# Fitting a nanobody to a RelE-like toxin

The surface this nanobody covers combines helices, β-strands and the N-terminal tip of its target, a RelE-like toxin protein from Gammaproteobacteria.

Target sequence: MFTVIFHDEAEKEFTALPAAIRAKMARLLMKLEANPRQLREPDTKPLGNGLFEIRTMGADIARGIWVYQSGERIFLLRIFIKNRQKRPRQK

Starting nanobody sequence: EVQLVESGGGLVQPGRSLTLSCAASGFISGAYYMGWYRQAPGKQRELVAAIVLGELVYADSVKGRFTISRDNAKNSIYLQMNSLRPEDTALYYCAAGVANRNYRKYWGQGTQVTVSS

Predicted structure:
């Protein structure tokens, strides 16, 4: 069983998700922790360079970017909402 | 370092209730999740219930019967277990994930729950 660890940016981004999307992401992250291999497209896919994406389904899609680390750890680096569009310059 | 101590396990008859408590020593107000797992003999450890940055997650087998809660002032989480079944018999573990602290999940030693007629 792996351990999902939130980096600081991902923690902030998770907290900012709309409530329904947060609940979906929490369930998905606990499945990822239990067995990353039970998840596959469309729920997760490799992005290259050791990075992976996990995502919720539905009208608004949240995407999490994660990596494997030693000691059976999974670091969740960032979370975005695909359909929010103010893009910017910002972070 | 965080230490977790579970309590409240015991032997109960089917249909009865128990409340498990998990007291944490050390600073856990920044824990991104805390939760309960269980392991029956010969089986893999499985999630029972967790609080992930405020979101409640339950295993399907306990949804509607078990309730997880947290008291930040007491550095504690609780698991209310209602309508207990023999299949709930297991060693119950508390776990916590804390950011910026070795990036590890911390585990308690477990408390036994036995449901038998």

The target offers hydrophobic side chains, including Val4 and Phe6 on a strand and Phe14, Ala26 and Met30 on helices, alongside the charged Glu11, Arg22, Glu33 and Arg73. Residues are numbered sequentially along each chain, without an antibody numbering scheme.

All structures and outcomes here are computed predictions, so real binding may differ. Each round makes one change to the binder and compares it with the working design, the best so far.

## Round 1: Glu55Tyr

The binder's Glu55, in CDR2, lies against target Phe14, Arg22, Ala23 and Ala26 and forms a salt bridge with Arg22. After Glu55Tyr, is the nanobody predicted to bind more or less avidly?

Result: Less avidly, the prediction suggests. The variant has no reliable pose, so its contacts are unknown. A bulky ring may fit poorly against these helices.

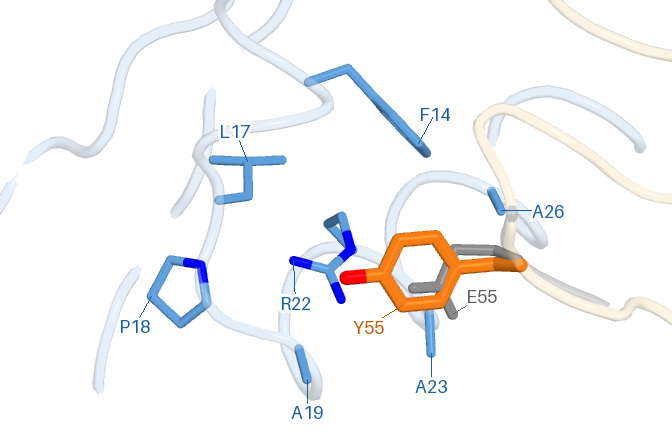
Glu55Tyr laid onto the earlier design's pose, with the old side chain gray, the new one orange and target residues, including Phe14, Arg22 and Ala26, blue. Only one of the repeated predictions is pictured each time, with dashes for its possible hydrogen bonds; a bond that most other predictions lack is treated as absent in the text.

## Round 2: Glu55Val

Glu55Val replaces the same glutamate, the partner of target Arg22, with a small hydrophobic residue. Is this variant expected to keep, gain or lose binding?

Result: Expected to keep it. Valine touches the same four target residues without the salt bridge, suggesting that compact packing can suffice. With no gain, the working design retains Glu55.

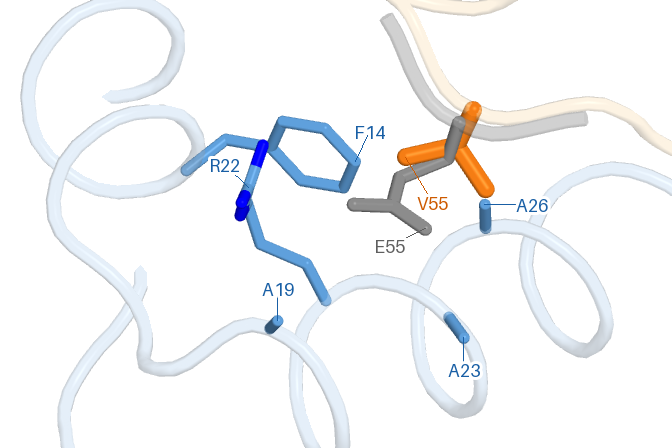
Glu55Val beside target Phe14, Arg22, Ala23 and Ala26.

## Round 3: Ala50Trp

Ala50, in CDR2, only grazes target Met30. Should we expect Ala50Trp to leave binding intact, or alter it?

Result: Alter it, for the worse, in the prediction. No dependable pose emerges. The space beside Met30 is probably too small for tryptophan, and alanine stays.

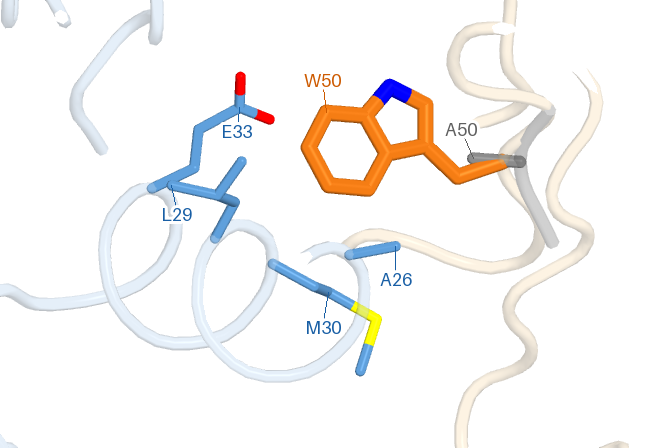
Ala50Trp with target Ala26, Leu29, Met30 and Glu33.

## Round 4: Glu55Ile

Glu55Ile puts a branched hydrocarbon where the binder's glutamate meets target Phe14, Arg22, Ala23 and Ala26. Is predicted binding gained or reduced?

Result: Reduced, and the variant cannot be placed with confidence. Valine also lacks the charge and is tolerated, so isoleucine's extra carbon may be the difficulty.

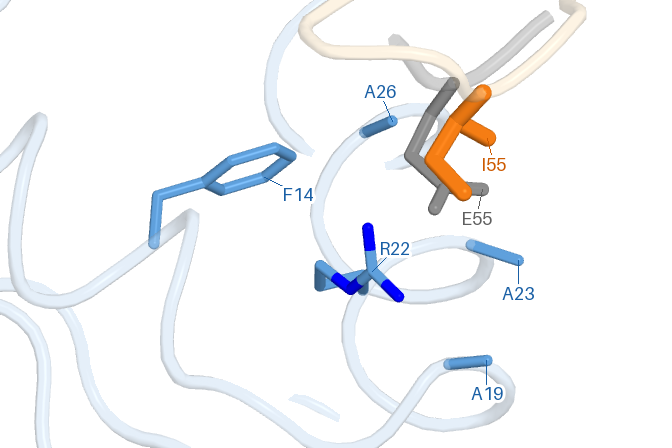
Glu55Ile near target Phe14, Arg22, Ala23 and Ala26.

## Round 5: Tyr32Asp

Tyr32, in CDR1, rests on target Val4 and Phe6 and hydrogen-bonds to the Val4 backbone. Relative to the working design, is Tyr32Asp modelled as a tighter or a looser binder?

Result: Neither; predicted affinity is about the same, and tyrosine stays. Aspartate gives up those contacts and sits near the like charge of target Glu11. The contacts do not explain why this costs so little.

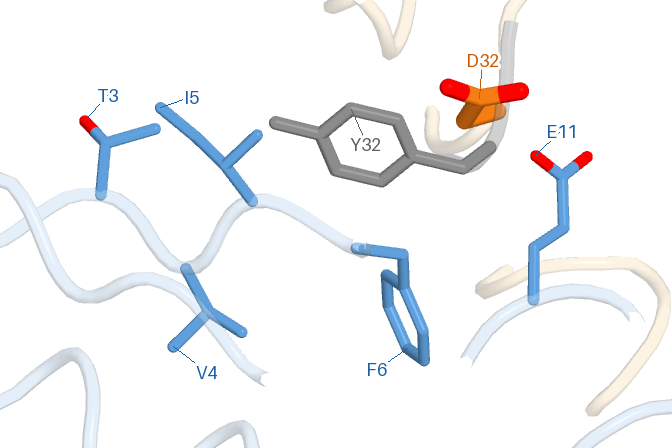
Tyr32Asp with target Val4, Phe6 and Glu11.

## Round 6: Leu53His

Leu53, in CDR2, nestles against target Phe6, Glu11 and Phe14. After Leu53His, does the modelled nanobody bind more or less avidly?

Result: Less avidly, it seems, with no trustworthy pose. A polar imidazole may be a poor substitute for leucine beside two phenylalanines.

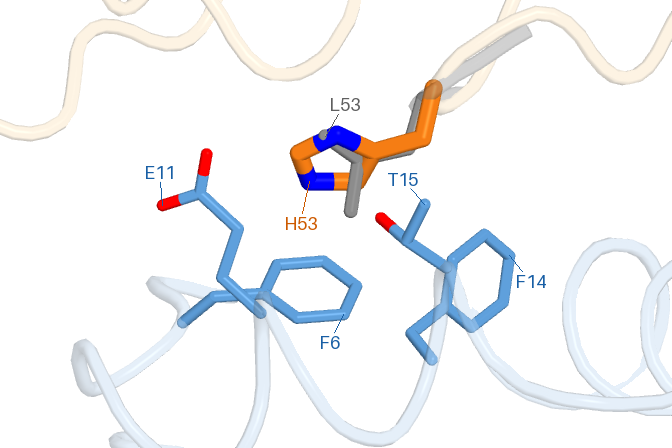
Leu53His among target Phe6, Glu11, Phe14 and Thr15.

## Round 7: Tyr32Leu

Tyr32Leu removes the CDR1 tyrosine that touches target Val4 and Phe6 and bonds to the Val4 backbone. Is the variant expected to keep, gain or lose binding?

Result: Expected to keep it. Leucine leans on target Phe6 and Glu11 without the hydrogen bond. As with aspartate, the tolerance suggests that tyrosine adds little here. The starting sequence remains the working design.

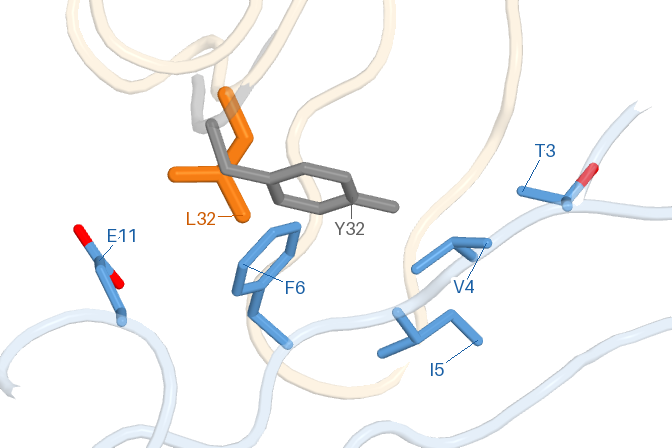
Tyr32Leu alongside target Val4, Phe6 and Glu11.

## Round 8: Tyr33Ile

Tyr33, in CDR1, makes only glancing contact with target Glu33. Should we expect Tyr33Ile to leave binding intact, or alter it?

Result: Alter it, with a large predicted improvement, and Tyr33Ile enters the working design. Isoleucine settles against target Val4, Phe6 and Met30, while binder Ala50 now packs against Met30 and binder Val52 reaches target Ala26. The smaller, branched side chain probably fits the hydrophobic patch between strand and helix, letting CDR2 sit closer too.

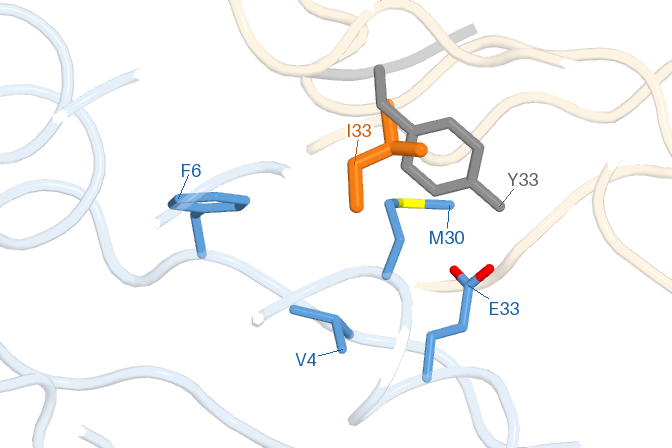
Tyr33Ile with target Val4, Phe6, Met30 and Glu33.

## Round 9: Glu55Leu

In the new working design, Glu55 still touches target Phe14, Ala23 and Ala26 and pairs with Arg22. Is predicted binding gained or reduced with Glu55Leu?

Result: Greatly reduced, and no convincing pose is found. Of the uncharged replacements, only valine is tolerated. This site may accept a flexible, charged side chain or a small hydrophobic one, but not greater hydrophobic bulk.

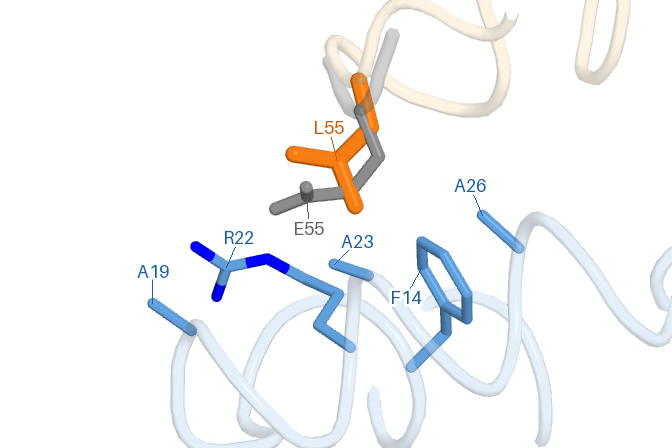
Glu55Leu beside target Phe14, Arg22, Ala23 and Ala26.

## Round 10: Gly97Asn

Gly97, in CDR3, has no consistent contact with the target. Relative to the working design, is Gly97Asn predicted to bind more tightly or more loosely?

Result: More tightly, by prediction, and the change is carried forward. Asparagine hydrogen-bonds to the backbone of target Val4 and to target Glu33. Its short amide apparently links strand and helix where glycine has no side chain to offer.

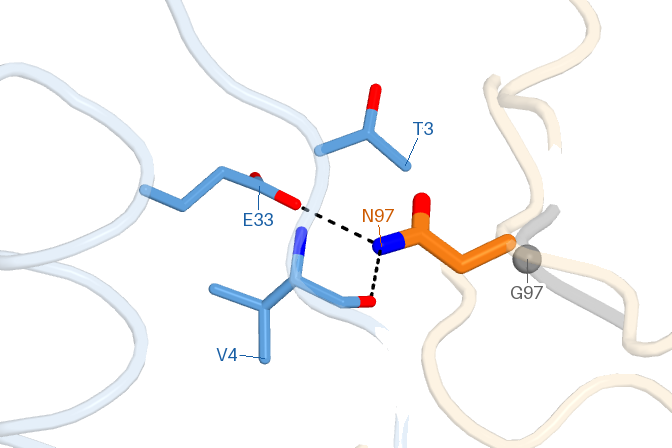
Gly97Asn with target Thr3, Val4 and Glu33.

## Round 11: Ile33Leu

The binder's Ile33 covers target Val4, Phe6 and Met30. After Ile33Leu, which moves the side chain's branch point, is binding expected to be more or less avid?

Result: Less avid, the prediction suggests. Leucine keeps only Met30. Binder Val52 also loses target Ala26, and binder Asn97 loses its bond to target Glu33. Since the two isomers are similarly hydrophobic, shape is the likely cause.

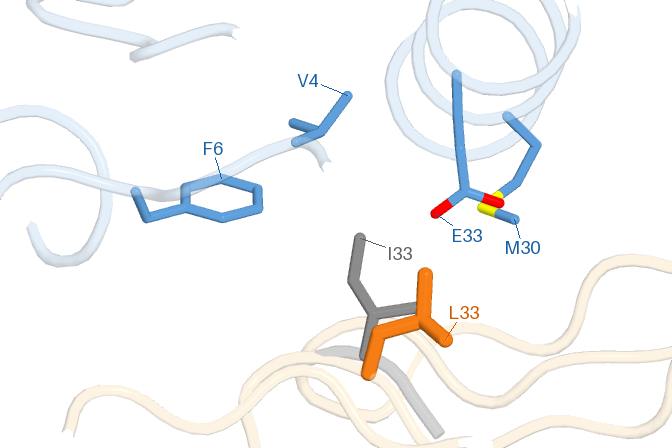
Ile33Leu near target Val4, Phe6, Met30 and Glu33.

## Round 12: Tyr32Gln

In the working design, CDR1's Tyr32 now lies against target Ile5 and Phe6. Is Tyr32Gln expected to keep, gain or lose binding?

Result: Expected to gain binding, so glutamine joins the working design. It touches target Phe6 and hydrogen-bonds to both the Phe6 backbone and target Glu11. Binder Asn97 also gains contact with target Thr3, and the backbone of binder Tyr103 bonds to target Arg73. A neutral amide with this reach may supply bonds that aspartate and leucine cannot, although those were tried in an earlier design.

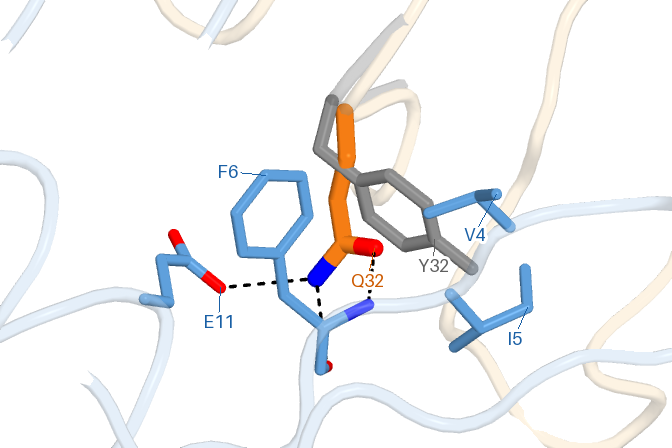
Tyr32Gln with target Val4, Ile5, Phe6 and Glu11.

## Round 13: Asn97Arg

Asn97, in CDR3, touches target Thr3 and bonds to the target's Val4 backbone and Glu33. Should we expect Asn97Arg to leave binding intact, or alter it?

Result: Alter it, for the worse, as modelled. Arginine keeps the Thr3 and Val4 contacts and forms a salt bridge with Glu33, but binder Tyr103 loses its backbone bond to target Arg73. Accommodating the longer side chain may shift CDR3 enough to outweigh the charge pair.

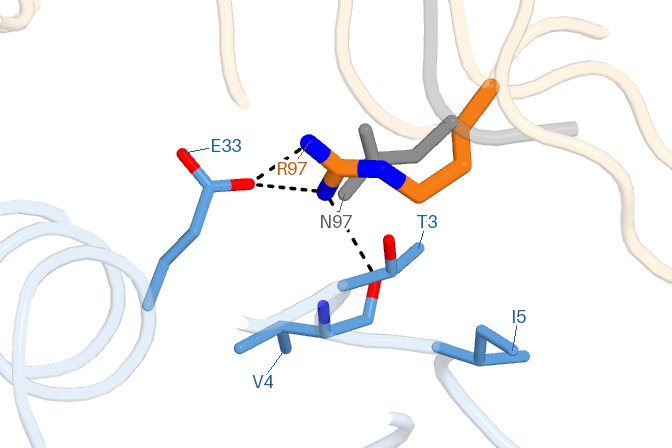
Asn97Arg beside target Thr3, Val4, Ile5 and Glu33.

## Round 14: Asn97His

Asn97His substitutes a ring for the binder amide that links target Val4 and Glu33. Is computed binding gained or reduced?

Result: Reduced. Histidine rests on target Thr3 and Ile5 but makes neither hydrogen bond, and binder Tyr103 again loses its bond to target Arg73. Asparagine stays, probably having the better size and bonding geometry.

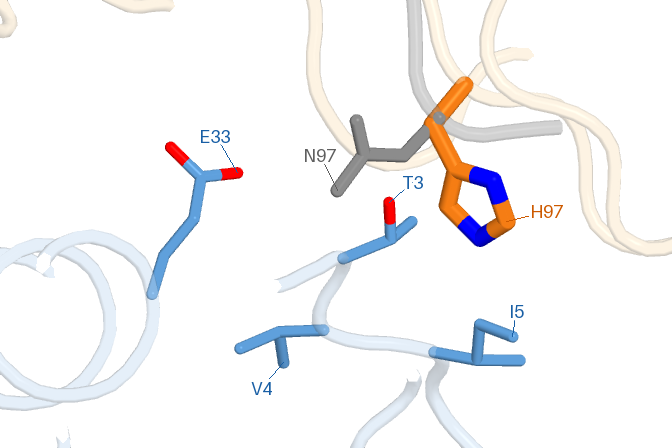
Asn97His near target Thr3, Val4, Ile5 and Glu33.

## Round 15: Asn102Leu

Asn102, in CDR3, just brushes target Arg73. Relative to the working design, is Asn102Leu modelled as a tighter or a looser binder?

Result: Neither; predicted affinity roughly matches, and asparagine is retained. Leu102 bonds to Arg73 through its own backbone, so the side chain probably matters little.

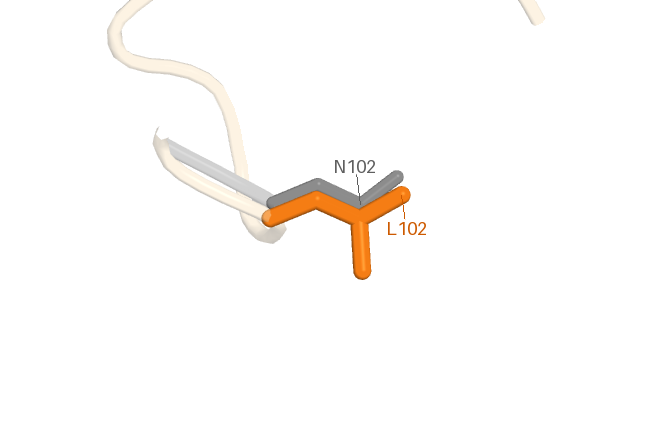
Asn102Leu, with no target residue near enough to be drawn.

## Round 16: Tyr103Asn

Tyr103, in CDR3, leans on target Phe75 while its backbone bonds to target Arg73. After Tyr103Asn, is the nanobody predicted to bind more or less avidly?

Result: Apparently neither; predicted binding looks unchanged, and tyrosine stays. Asparagine preserves both contacts and also touches target Ile5, suggesting that an aromatic ring is dispensable here.

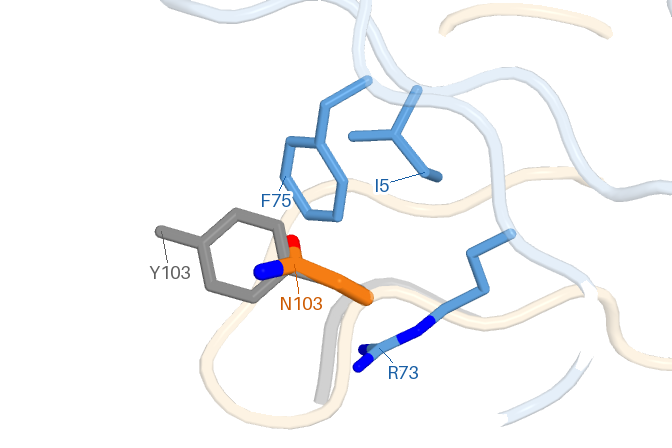
Tyr103Asn with target Ile5, Arg73 and Phe75.

## Round 17: Leu53Val

Leu53Val shortens the CDR2 side chain that meets target Phe6, Glu11 and Phe14. Is the variant expected to keep, gain or lose binding?

Result: Expected to keep it, so leucine remains. Valine reaches the same three residues. Taken with the histidine result, this suggests that aliphatic character matters more than exact length.

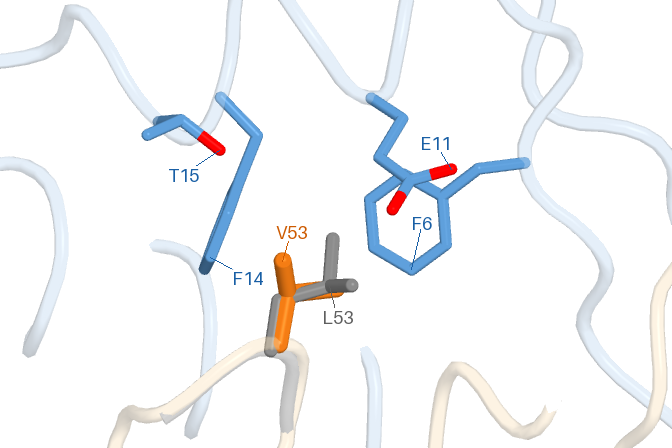
Leu53Val among target Phe6, Glu11, Phe14 and Thr15.

## Round 18: Tyr103Glu

Tyr103Glu places a negative charge where the binder's tyrosine contacts target Arg73 and Phe75. Should we expect it to leave binding intact, or alter it?

Result: Leave it intact, in the prediction, and the change is not adopted. Glutamate still touches Phe75 and trades the backbone bond to Arg73 for a salt bridge. The two interactions may be of similar value.

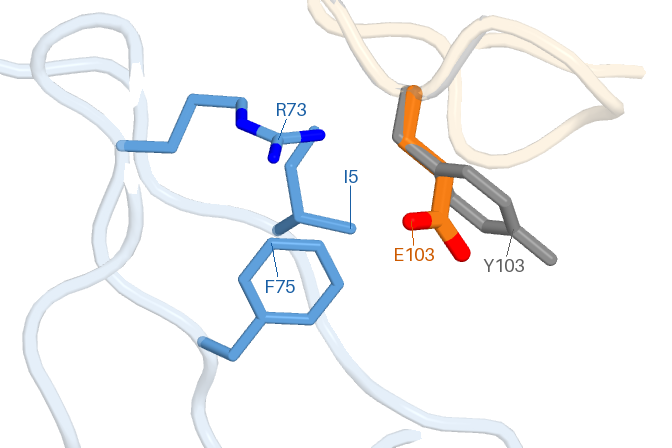
Tyr103Glu beside target Ile5, Arg73 and Phe75.

## What this target wants from a binder

The best design in the series is Tyr32Gln/Tyr33Ile/Gly97Asn. It is predicted to bind far better than the start, with a confidently modelled interface.

Final sequence: EVQLVESGGGLVQPGRSLTLSCAASGFISGAQIMGWYRQAPGKQRELVAAIVLGELVYADSVKGRFTISRDNAKNSIYLQMNSLRPEDTALYYCAANVANRNYRKYWGQGTQVTVSS

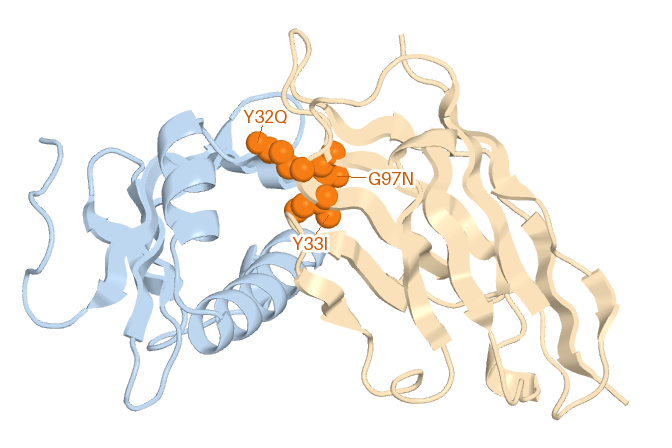
The whole final complex, with the target pale blue, the binder pale orange and the side chains that differ from the start as orange spheres.

The predictions favor closely fitted aliphatic side chains over the target's Val4, Phe6, Phe14, Ala26 and Met30. Isoleucine at binder position 33 brings the largest gain, and leucine does not match it. Binder Leu47, Ala50, Val52 and Val57 also cover Met30, while position 53 accepts leucine or valine.

They also favor neutral amides along the target strand. Binder Gln32 and Asn97 each bond to its backbone and to a target glutamate, Glu11 and Glu33 respectively. Binder Tyr37 and Lys105 engage Glu33 too, and Tyr37 and Trp107 touch target Met1, though none of these three is varied. Binder positions 102 and 103 tolerate the changes tried without benefiting.

What the predictions disfavor in the binder is mostly misplaced bulk or polarity: tryptophan at 50, histidine at 53, and arginine or histidine at 97. At position 55, facing target Arg22, they favor glutamate or valine over isoleucine, leucine or tyrosine.